The target was a bacterial S4 domain protein: MEKLAVQIETEYITLTNLLKYAGVVMSGGQAHELIEAGFVSLNGQTVLEKRKKIRAGDEVTVKGMAAITVSNEN

The starting binder was an antibody Fv, numbered sequentially along each chain: VH: QVQLVQSGAEVKKPGASVKVSCKASGYTFTGHAINWVRQAPGQGLEWMGWIYPGNGRTNYAQKVQGRVTMTADTSTSTAYMDLRSLRSDDTAVYYCARRSLLEDSIVLYVWGQGTTVTVSS VL: DIVMTQTPLSLSVTPGQPASISCKSSQSVEEDEDEYQLYWYLQKPGQPPQLLIYKDSNRASGVPDRFSGSGSGTDFTLKISRVEAEDVGIYYCMQGVELLFTFGQGTKVEIK

Here is the predicted structure of the unmutated complex.
């Protein structure tokens, strides 16, 4: 399982766009499939919301693929 | 400020290789993808691929698949695009551009100044 | 690949007159309800491209309000209400629904 650190310049990034931005998926459609299948968790809790707001300090896990830590550009 | 500074112009013969550098500053290099886009003389923009320096993942346009390698050196915050088996139609200005967020939009906001590569016999 | 087709490929405009550029995609660029991953760039002579419009209709920072984007589905338009000399260059649309980005062919805008 791959560990990724993602930096955001904004208050938040939506879950769909986080998966694209980190390069875990190539499209919103691929992100939607993973989220709807229940493969994505936010801070240990499964998330089914495609537009869930992800903020600095959050950790997003894509089962069998990646663990993403999100922080601000300081 | 986020900046991308590219290596200087190159003149190559057909069959050679070229390696263009893109030195990044003003941000966490490993946290954002670098895209490469080229522009042949008098032509439009052609996306070539991206690299995510944090894990070395790449994705290449079909047209250059097999001839291009994109790499990143995290110790110098520098991305590289290596194009092999050059042909005259590879003559172009090569840009690097950072993947950025703008109100939850993924955009190419910061661009390097461009590197002219000329392939001629 | 999503093909982006621009028309016209060239415009010659009298200063102060409007200009309109069409961009059509080979498939939908909608990712979420009414959210179109459609972008416009301007490349001024001798410069790298600069972002004008993101998500179809939003102006990037510092872009004058004479630039506006609109559209839906696969059909999008960039309008310049009054073309000024500084607007000369090549305009590109780009889709961002797939990270295998594709650009339109470009529309060269010149002053008559």
């Amino acid at each position: 399982m791959e560990k990724l650190a993602v930096q955001i310049e904004t208050e938040y990034i939506t879950l769909t766009n986080l998966l694209k931005y980190a390069g875990v998926v190539m499209s919103g459609g691929q992100a939607h499939e993973l989220i709807e299948a229940g493969f994505v968790s936010l801070n240990g809790q499964t998330v089914l919301e495609k537009r869930k707001k992800i903020r600095a300090g959050d950790e997003v896990t894509v089962k069998g693929m990646a663990a993403i830590t999100v922080s601000n550009e300081n | 400020q986020v900046q991308l500074v590219q290596s200087g112009a190159e003149v190559k013969k057909p069959g050679a290789s070229v390696k263009v550098s893109c030195k990044a500053s003003g941000y966490t290099f490993t946290g954002h993808a670098i895209n490469w886009v080229r522009q042949a003389p008098g032509q439009g923009l052609e996306w070539m691929g991206w690299i995510y320096p944090g894990n070395g993942r790449t994705n290449y346009a079909q047209k250059v698949q097999g001839r291009v390698t994109m790499t990143a050196d995290t110790s110098t915050s520098t991305a590289y695009m290596d194009l092999r088996s050059l042909r005259s139609d590879d003559t172009a200005v090569y840009y690097c551009a950072r993947r950025s967020l703008l109100e939850d939009s993924i955009v190419l906001y910061v661009w390097g100044q461009g590197t002219t590569v000329t392939v001629s016999s | 690949d999503i093909v982006m087709t621009q028309t016209p490929l060239s415009l010659s405009v009298t200063p102060g007159q409007p200009a309109s550029i069409s961009c059509k995609s080979s498939q939908s660029v909608e990712e979420d309800e009414d959210e179109y991953q459609l972008y416009w760039y301007l490349q001024k002579p001798g410069q790298p491209p600069q972002l004008l419009i993101y998500k179809d209709s939003n102006r990037a920072s510092g872009v004058p309000d004479r630039f506006s984007g609109s559209g839906s589905g696969t059909d999008f338009t960039l309008k310049i209400s009054r073309v000024e000399a500084e607007d000369v260059g090549i305009y590109y649309c780009m889709q961002g629904v797939e990270l295998l980005f594709t650009f339109g062919q470009g529309t060269k805008v010149e002053i008559k």

All structures and binding changes described here were predicted by computation, and none was measured.

When heavy R57N and L101V and light D56A and V97L were applied to the binder, predicted binding stayed about flat. Heavy Asn57 replaced arginine's salt bridge to target Glu2 with a hydrogen bond and lost the bond to target Gly23, while the shorter heavy Val101 no longer reached target Ile8. A new backbone hydrogen bond from light Leu97 to target Lys20 may have compensated. The starting design remained the running best.

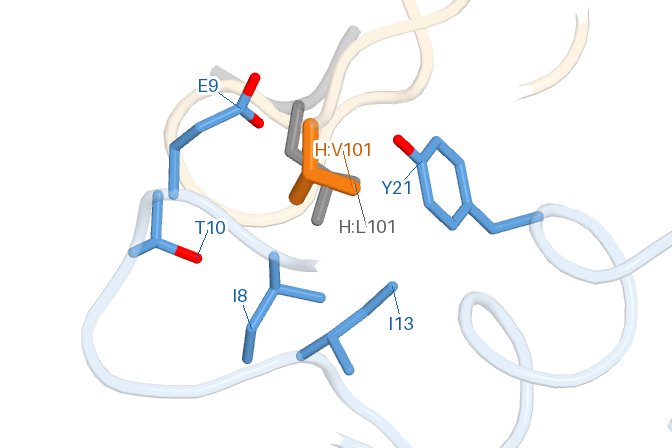
Heavy L101V beside target Ile8, Ile13 and Tyr21, with the old side chain gray, the new one orange and target residues blue. The close-ups each come from a single predicted structure, whose polar contacts are dashed; a bond that most other predictions lack is treated as absent in the text.

The modelled grip of the mutant with heavy Y27K, G31Y, H32S and L101M loosened. Heavy His32 had rested against target Gln7 and Tyr21 and hydrogen-bonded to target Tyr21 and Glu73; the small serine kept only the tyrosine bond. New packing by heavy Tyr31 on target Ala5 and Gln7 apparently did not repay the loss.

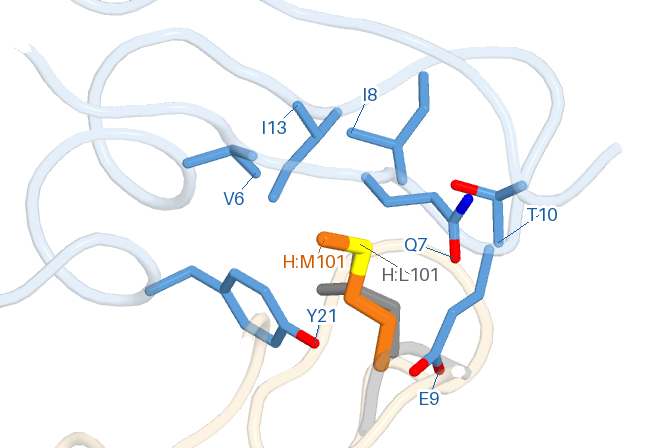
Heavy L101M beside target Ile8, Glu9, Ile13 and Tyr21.

Our model estimated that heavy G54S and R99L boosted binding, and this mutant became the running best. Heavy Leu99 gave up arginine's side-chain hydrogen bond to target Tyr21 but kept the packing and its own backbone bond. An uncharged side chain may suit that aromatic neighbour better, although heavy Ser54, which grazed target Leu4 and Ala5, could also have contributed.

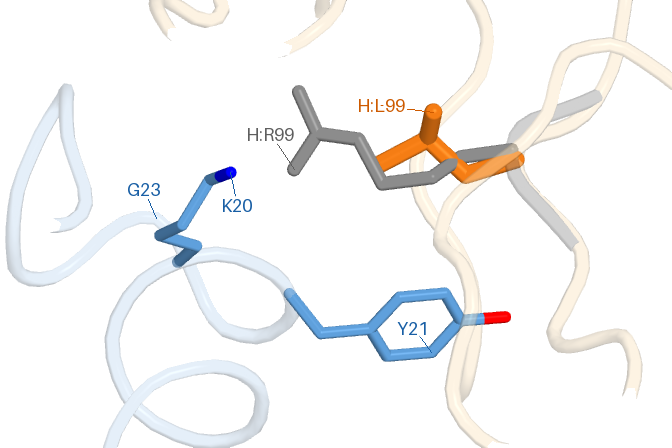
Heavy R99L near target Lys20, Tyr21 and Gly23.

Placed in the running best, heavy G31T and light D32Q seemed inconsequential for predicted binding and were not kept. Heavy Thr31 traded a backbone hydrogen bond with target Gln7 for packing along the same strand. Light Gln32 exchanged a salt bridge to target Arg51 for a hydrogen bond and packing, so gains and losses may have cancelled.

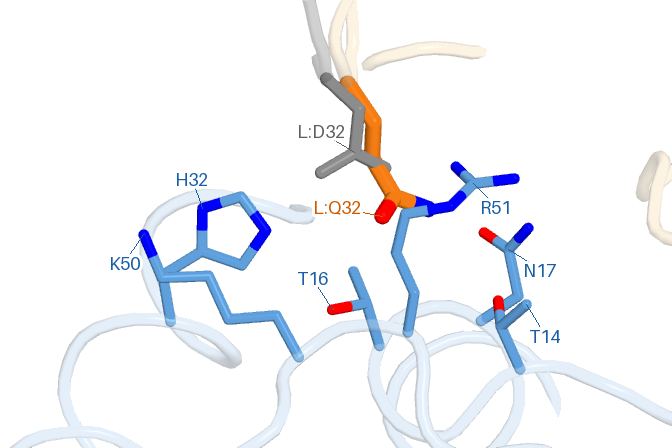
Light D32Q near target Asn17, Lys50 and Arg51.

With heavy L101V and light V97F and E98T applied, computed binding went up, and all three were carried forward. Heavy Val101 this time preserved leucine's hydrophobic contacts with target Ile8, Ile13 and Tyr21. Light Phe97 gained a backbone hydrogen bond to target Lys20, and heavy Tyr52 newly engaged target Tyr21. Since L101V had also appeared in a neutral mutant, valine alone could not be credited.

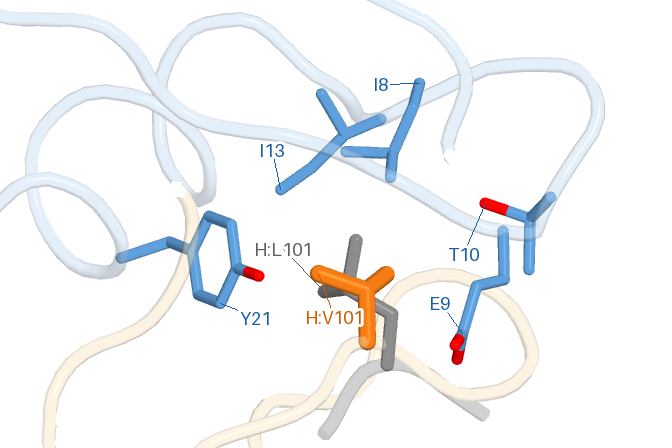
Heavy L101V among target Ile8, Glu9, Thr10, Ile13 and Tyr21.

The predicted grip of the mutant bearing heavy Y52F and L102I and light Q37D neither tightened nor loosened, and the running best stood. Heavy Tyr52 had hydrogen-bonded to the target backbone at Tyr21 and Gly23, whereas phenylalanine, lacking the hydroxyl, held no lasting contact. A new salt bridge from light Asp37 to target Lys20 may have offset this.

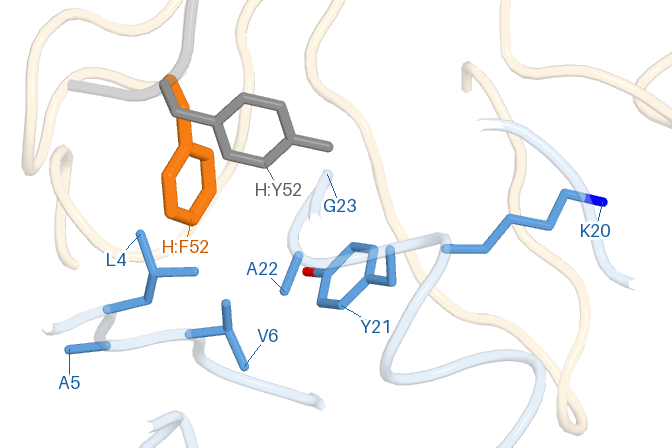
Heavy Y52F beside target Tyr21, Ala22 and Gly23.

By the model's estimate, heavy Y109D with light E30L, E33D and Y36N strengthened binding, giving a new running best. None of these positions held a stable target contact before or after, so direct contacts did not explain the gain. Elsewhere, target Glu9 exchanged its salt bridge with heavy Arg98 for hydrogen bonds with heavy His32 and Ser100, which suggested an indirect effect.

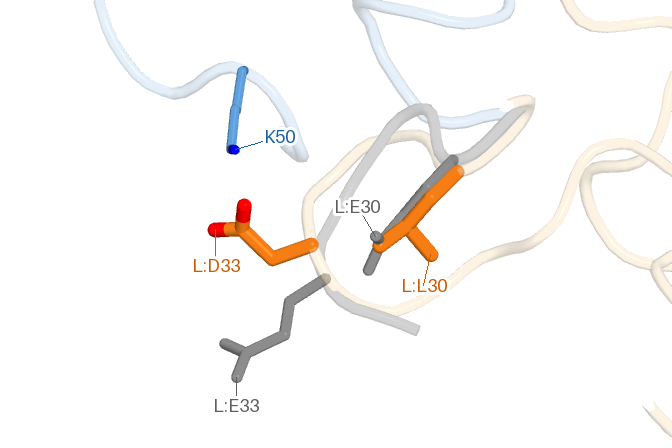
Light E33D and E30L, shown with target Lys50.

Heavy T28S and L102D with light L99Y appeared strongly unfavorable to modelled binding. Heavy Ser28 kept its backbone bond to target Glu73 but lost threonine's side-chain bonds and its packing on target Gln7. Heavy Asp109 now lay close to target Glu9, a likely repulsion. Light Tyr99 retained the backbone bond with target Met26 but gave up leucine's packing against target Lys20.

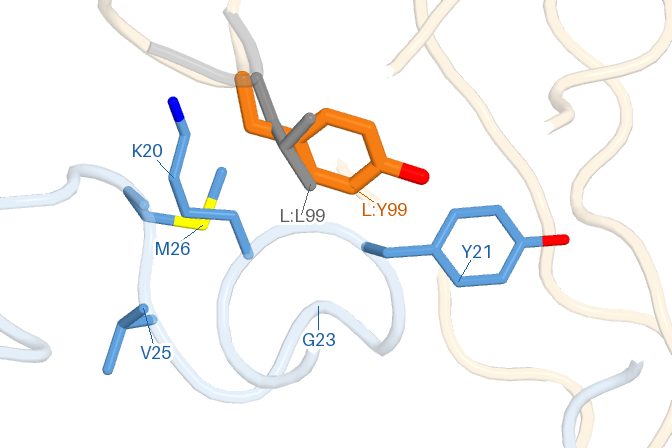
Light L99Y near target Lys20, Val25 and Met26.

When heavy Y52E, S100W and E103Y and light Q37G were introduced, predicted binding fell sharply. Heavy Glu52 reproduced neither the ring packing nor the hydrogen bonds of tyrosine along target Tyr21 to Gly23. The bulky heavy Trp100 lay against target Glu9 and Glu73 without serine's hydrogen bond to the former, probably a poor exchange beside two carboxylates.

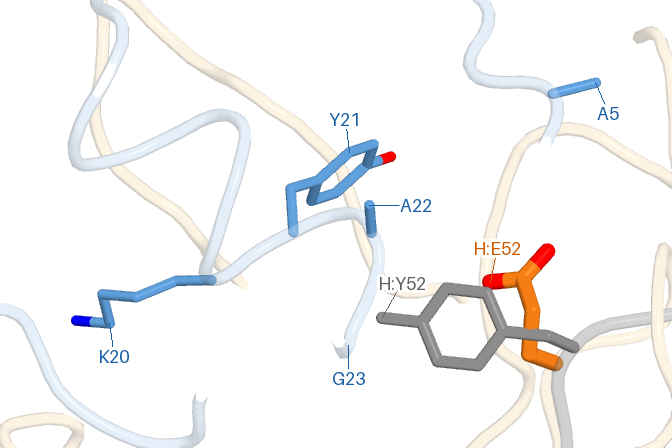
Heavy Y52E near target Ala5, Tyr21, Ala22 and Gly23.

The computed hold of the heavy V101T and light F97N mutant weakened. Threonine resembles valine in shape but replaces a methyl with a hydroxyl, and heavy Thr101 bonded to the backbone of target Glu9 while losing target Ile13. Light Asn97 kept the backbone bond to target Lys20, but the salt bridge from light Asp32 to target Arg51 disappeared. Either loss could have mattered.

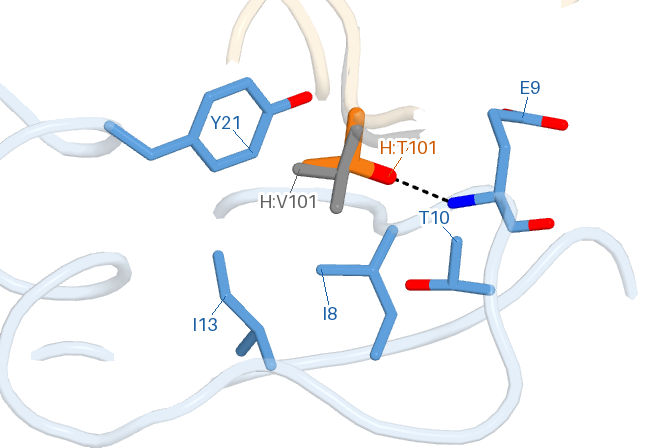
Heavy V101T beside target Ile8, Glu9, Ile13 and Tyr21.

Our model estimated that heavy H32R and R98K diminished binding. Both new residues formed salt bridges to target Glu9, and heavy Arg32 added another to target Glu73. However, heavy Tyr52 lost contact with target Gly23, as did heavy Val101 with target Ile8. The added ion pairs, which must compete with water, may have been worth less than the fit they disturbed.

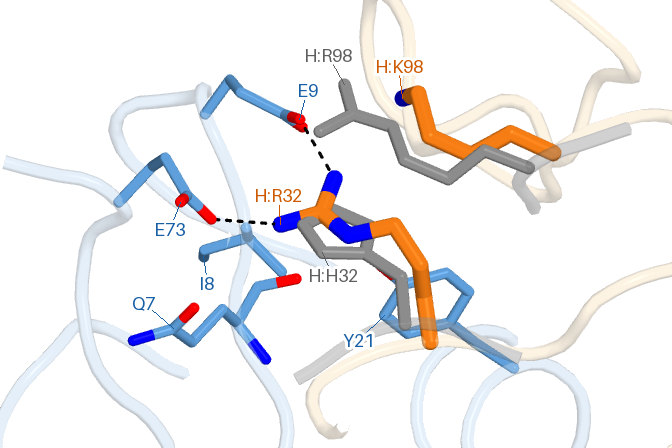
Heavy H32R and R98K near target Gln7, Glu9, Tyr21 and Glu73.

In the running best, heavy S100Y and V101Q with light E35W and G96E seemed highly detrimental to predicted binding. Heavy Gln101 put a polar amide against the hydrophobic patch, and light Trp35 abolished a salt bridge to target Arg51. Heavy Asp104 also lost its hydrogen bonds to target Thr14. A salt bridge gained between light Glu96 and target Lys20 was evidently insufficient.

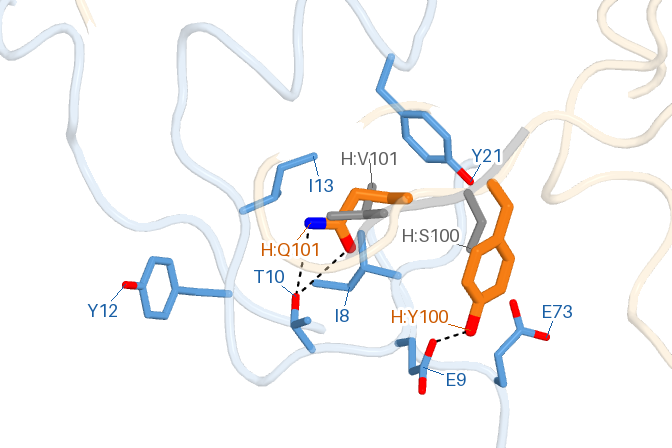
Heavy V101Q and S100Y among target Ile8, Glu9, Thr10, Ile13 and Tyr21.

Once heavy T28N, R98Q and S100I were applied, expected binding went down. Heavy Asn28 still leaned on target Gln7 but made none of threonine's hydrogen bonds to it or to target Glu73. Heavy Ile100 had no hydroxyl to offer target Glu9. Losing these polar contacts without replacement plausibly explained the decline.

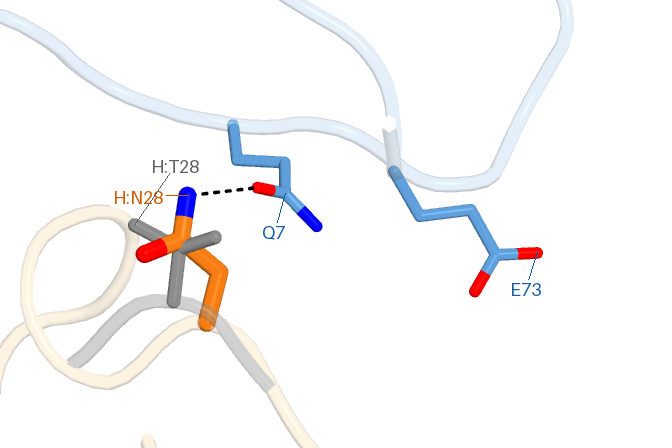
Heavy T28N beside target Gln7 and Glu73.

The modelled grip of the mutant with heavy W50Y, Y52W, S54K and V101S slackened. Heavy Tyr50 only brushed target Met26, where the larger tryptophan had packed. Heavy Trp52 offered an aromatic surface but lost tyrosine's hydrogen bonds to the target backbone. Heavy Ser101 kept valine's packing partners, though presumably with less nonpolar surface buried.

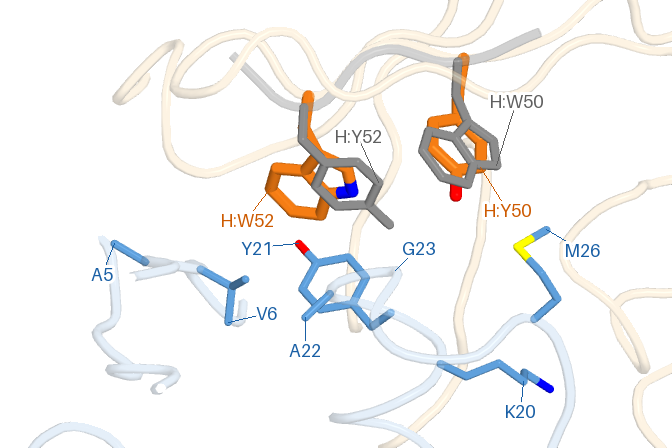
Heavy Y52W and W50Y near target Val6, Tyr21, Gly23 and Met26.

The model indicated that heavy S54M, L102I and D104E greatly reduced binding. Heavy Asp104 had nestled against target Thr14 and Asn17, hydrogen-bonding to both. Glutamate, one methylene longer, reached target Tyr12 and Arg51 instead and kept only the backbone bond to target Asn17. Length therefore seemed important here, although target Glu9 also lost hydrogen bonds and came near the like-charged heavy Asp109.

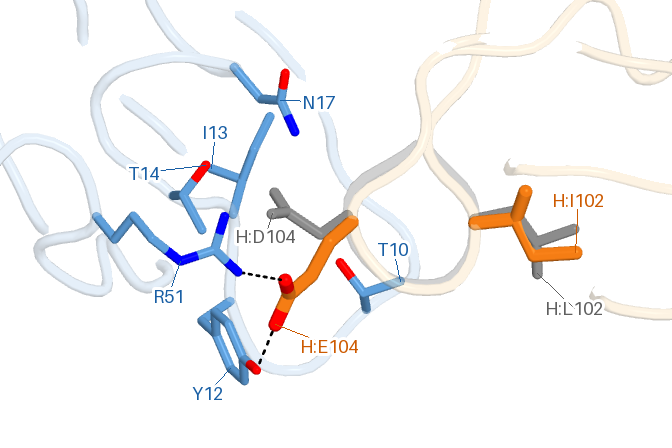
Heavy D104E and L102I near target Thr10, Tyr12, Thr14, Asn17 and Arg51.

Heavy R57Y, R98S, S100G and E103I together appeared very unfavorable to computed binding. The swaps removed the side chains through which heavy Arg57 had paired with target Glu2 and heavy Ser100 had bonded to target Glu9. The model could not place this mutant reliably on the target, so its new contacts remained unknown.

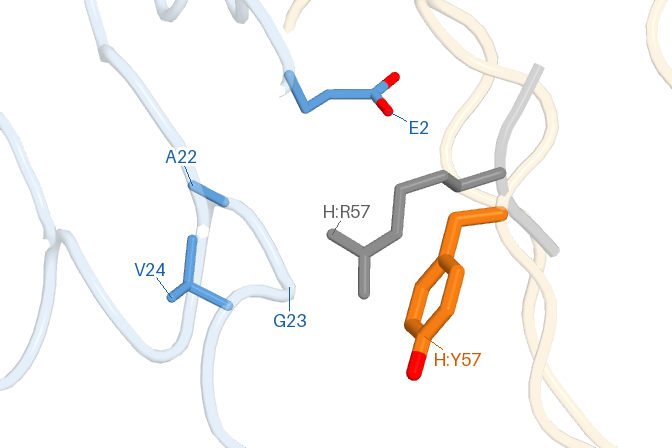
Heavy R57Y, shown with target Glu2, Ala22, Gly23 and Val24.

The best design overall combined heavy G54S, R99L, L101V and Y109D with light E30L, E33D, Y36N, V97F and E98T. It had a confidently modelled interface and was predicted to bind far better than the starting design.

Its sequence was: VH: QVQLVQSGAEVKKPGASVKVSCKASGYTFTGHAINWVRQAPGQGLEWMGWIYPSNGRTNYAQKVQGRVTMTADTSTSTAYMDLRSLRSDDTAVYYCARLSVLEDSIVLDVWGQGTTVTVSS VL: DIVMTQTPLSLSVTPGQPASISCKSSQSVLEDDDENQLYWYLQKPGQPPQLLIYKDSNRASGVPDRFSGSGSGTDFTLKISRVEAEDVGIYYCMQGFTLLFTFGQGTKVEIK

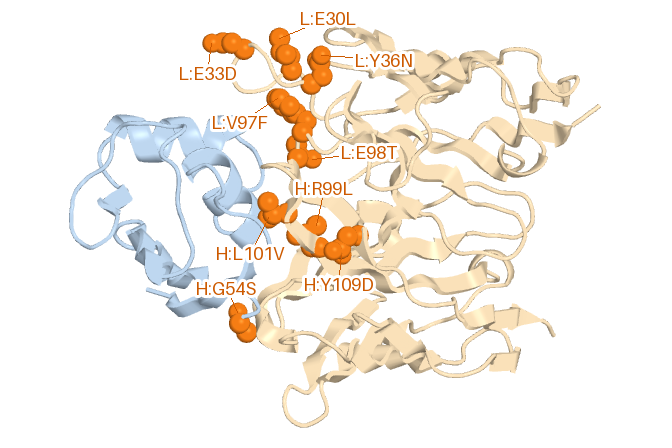
The whole final complex, with the target pale blue, the binder pale orange and side chains that differ from the start as orange spheres.

Because swaps always came in groups, the preferences of single positions remained inferences. The predictions favored aliphatic side chains around target Tyr21: heavy Leu99, Val101 and Ile106, with the valine also covering target Ile8 and Ile13. Around this core they favored compact hydrogen-bonding residues, namely heavy Asp104 at target Thr14 and Asn17, heavy Thr28 at target Gln7 and Glu73, and heavy His32 and Ser100 at target Glu9. Aromatic rings suited heavy positions 50 and 52, where tryptophan met target Met26 and tyrosine bonded to the target backbone, although phenylalanine at heavy 52 was tolerated in one combination.

The favored design also matched charges, with heavy Arg57 facing target Glu2, light Glu31 facing target Lys20, and light Asp32 and Glu35 facing target Arg51. The backbone of light residues 96, 97 and 99 held target Lys20 and Met26. The predictions disfavored mutants with polar residues at heavy 101, bulk at heavy 100 or a longer acid at heavy 104, and those that gained salt bridges while disturbing the contacts of heavy Val101 or Asp104.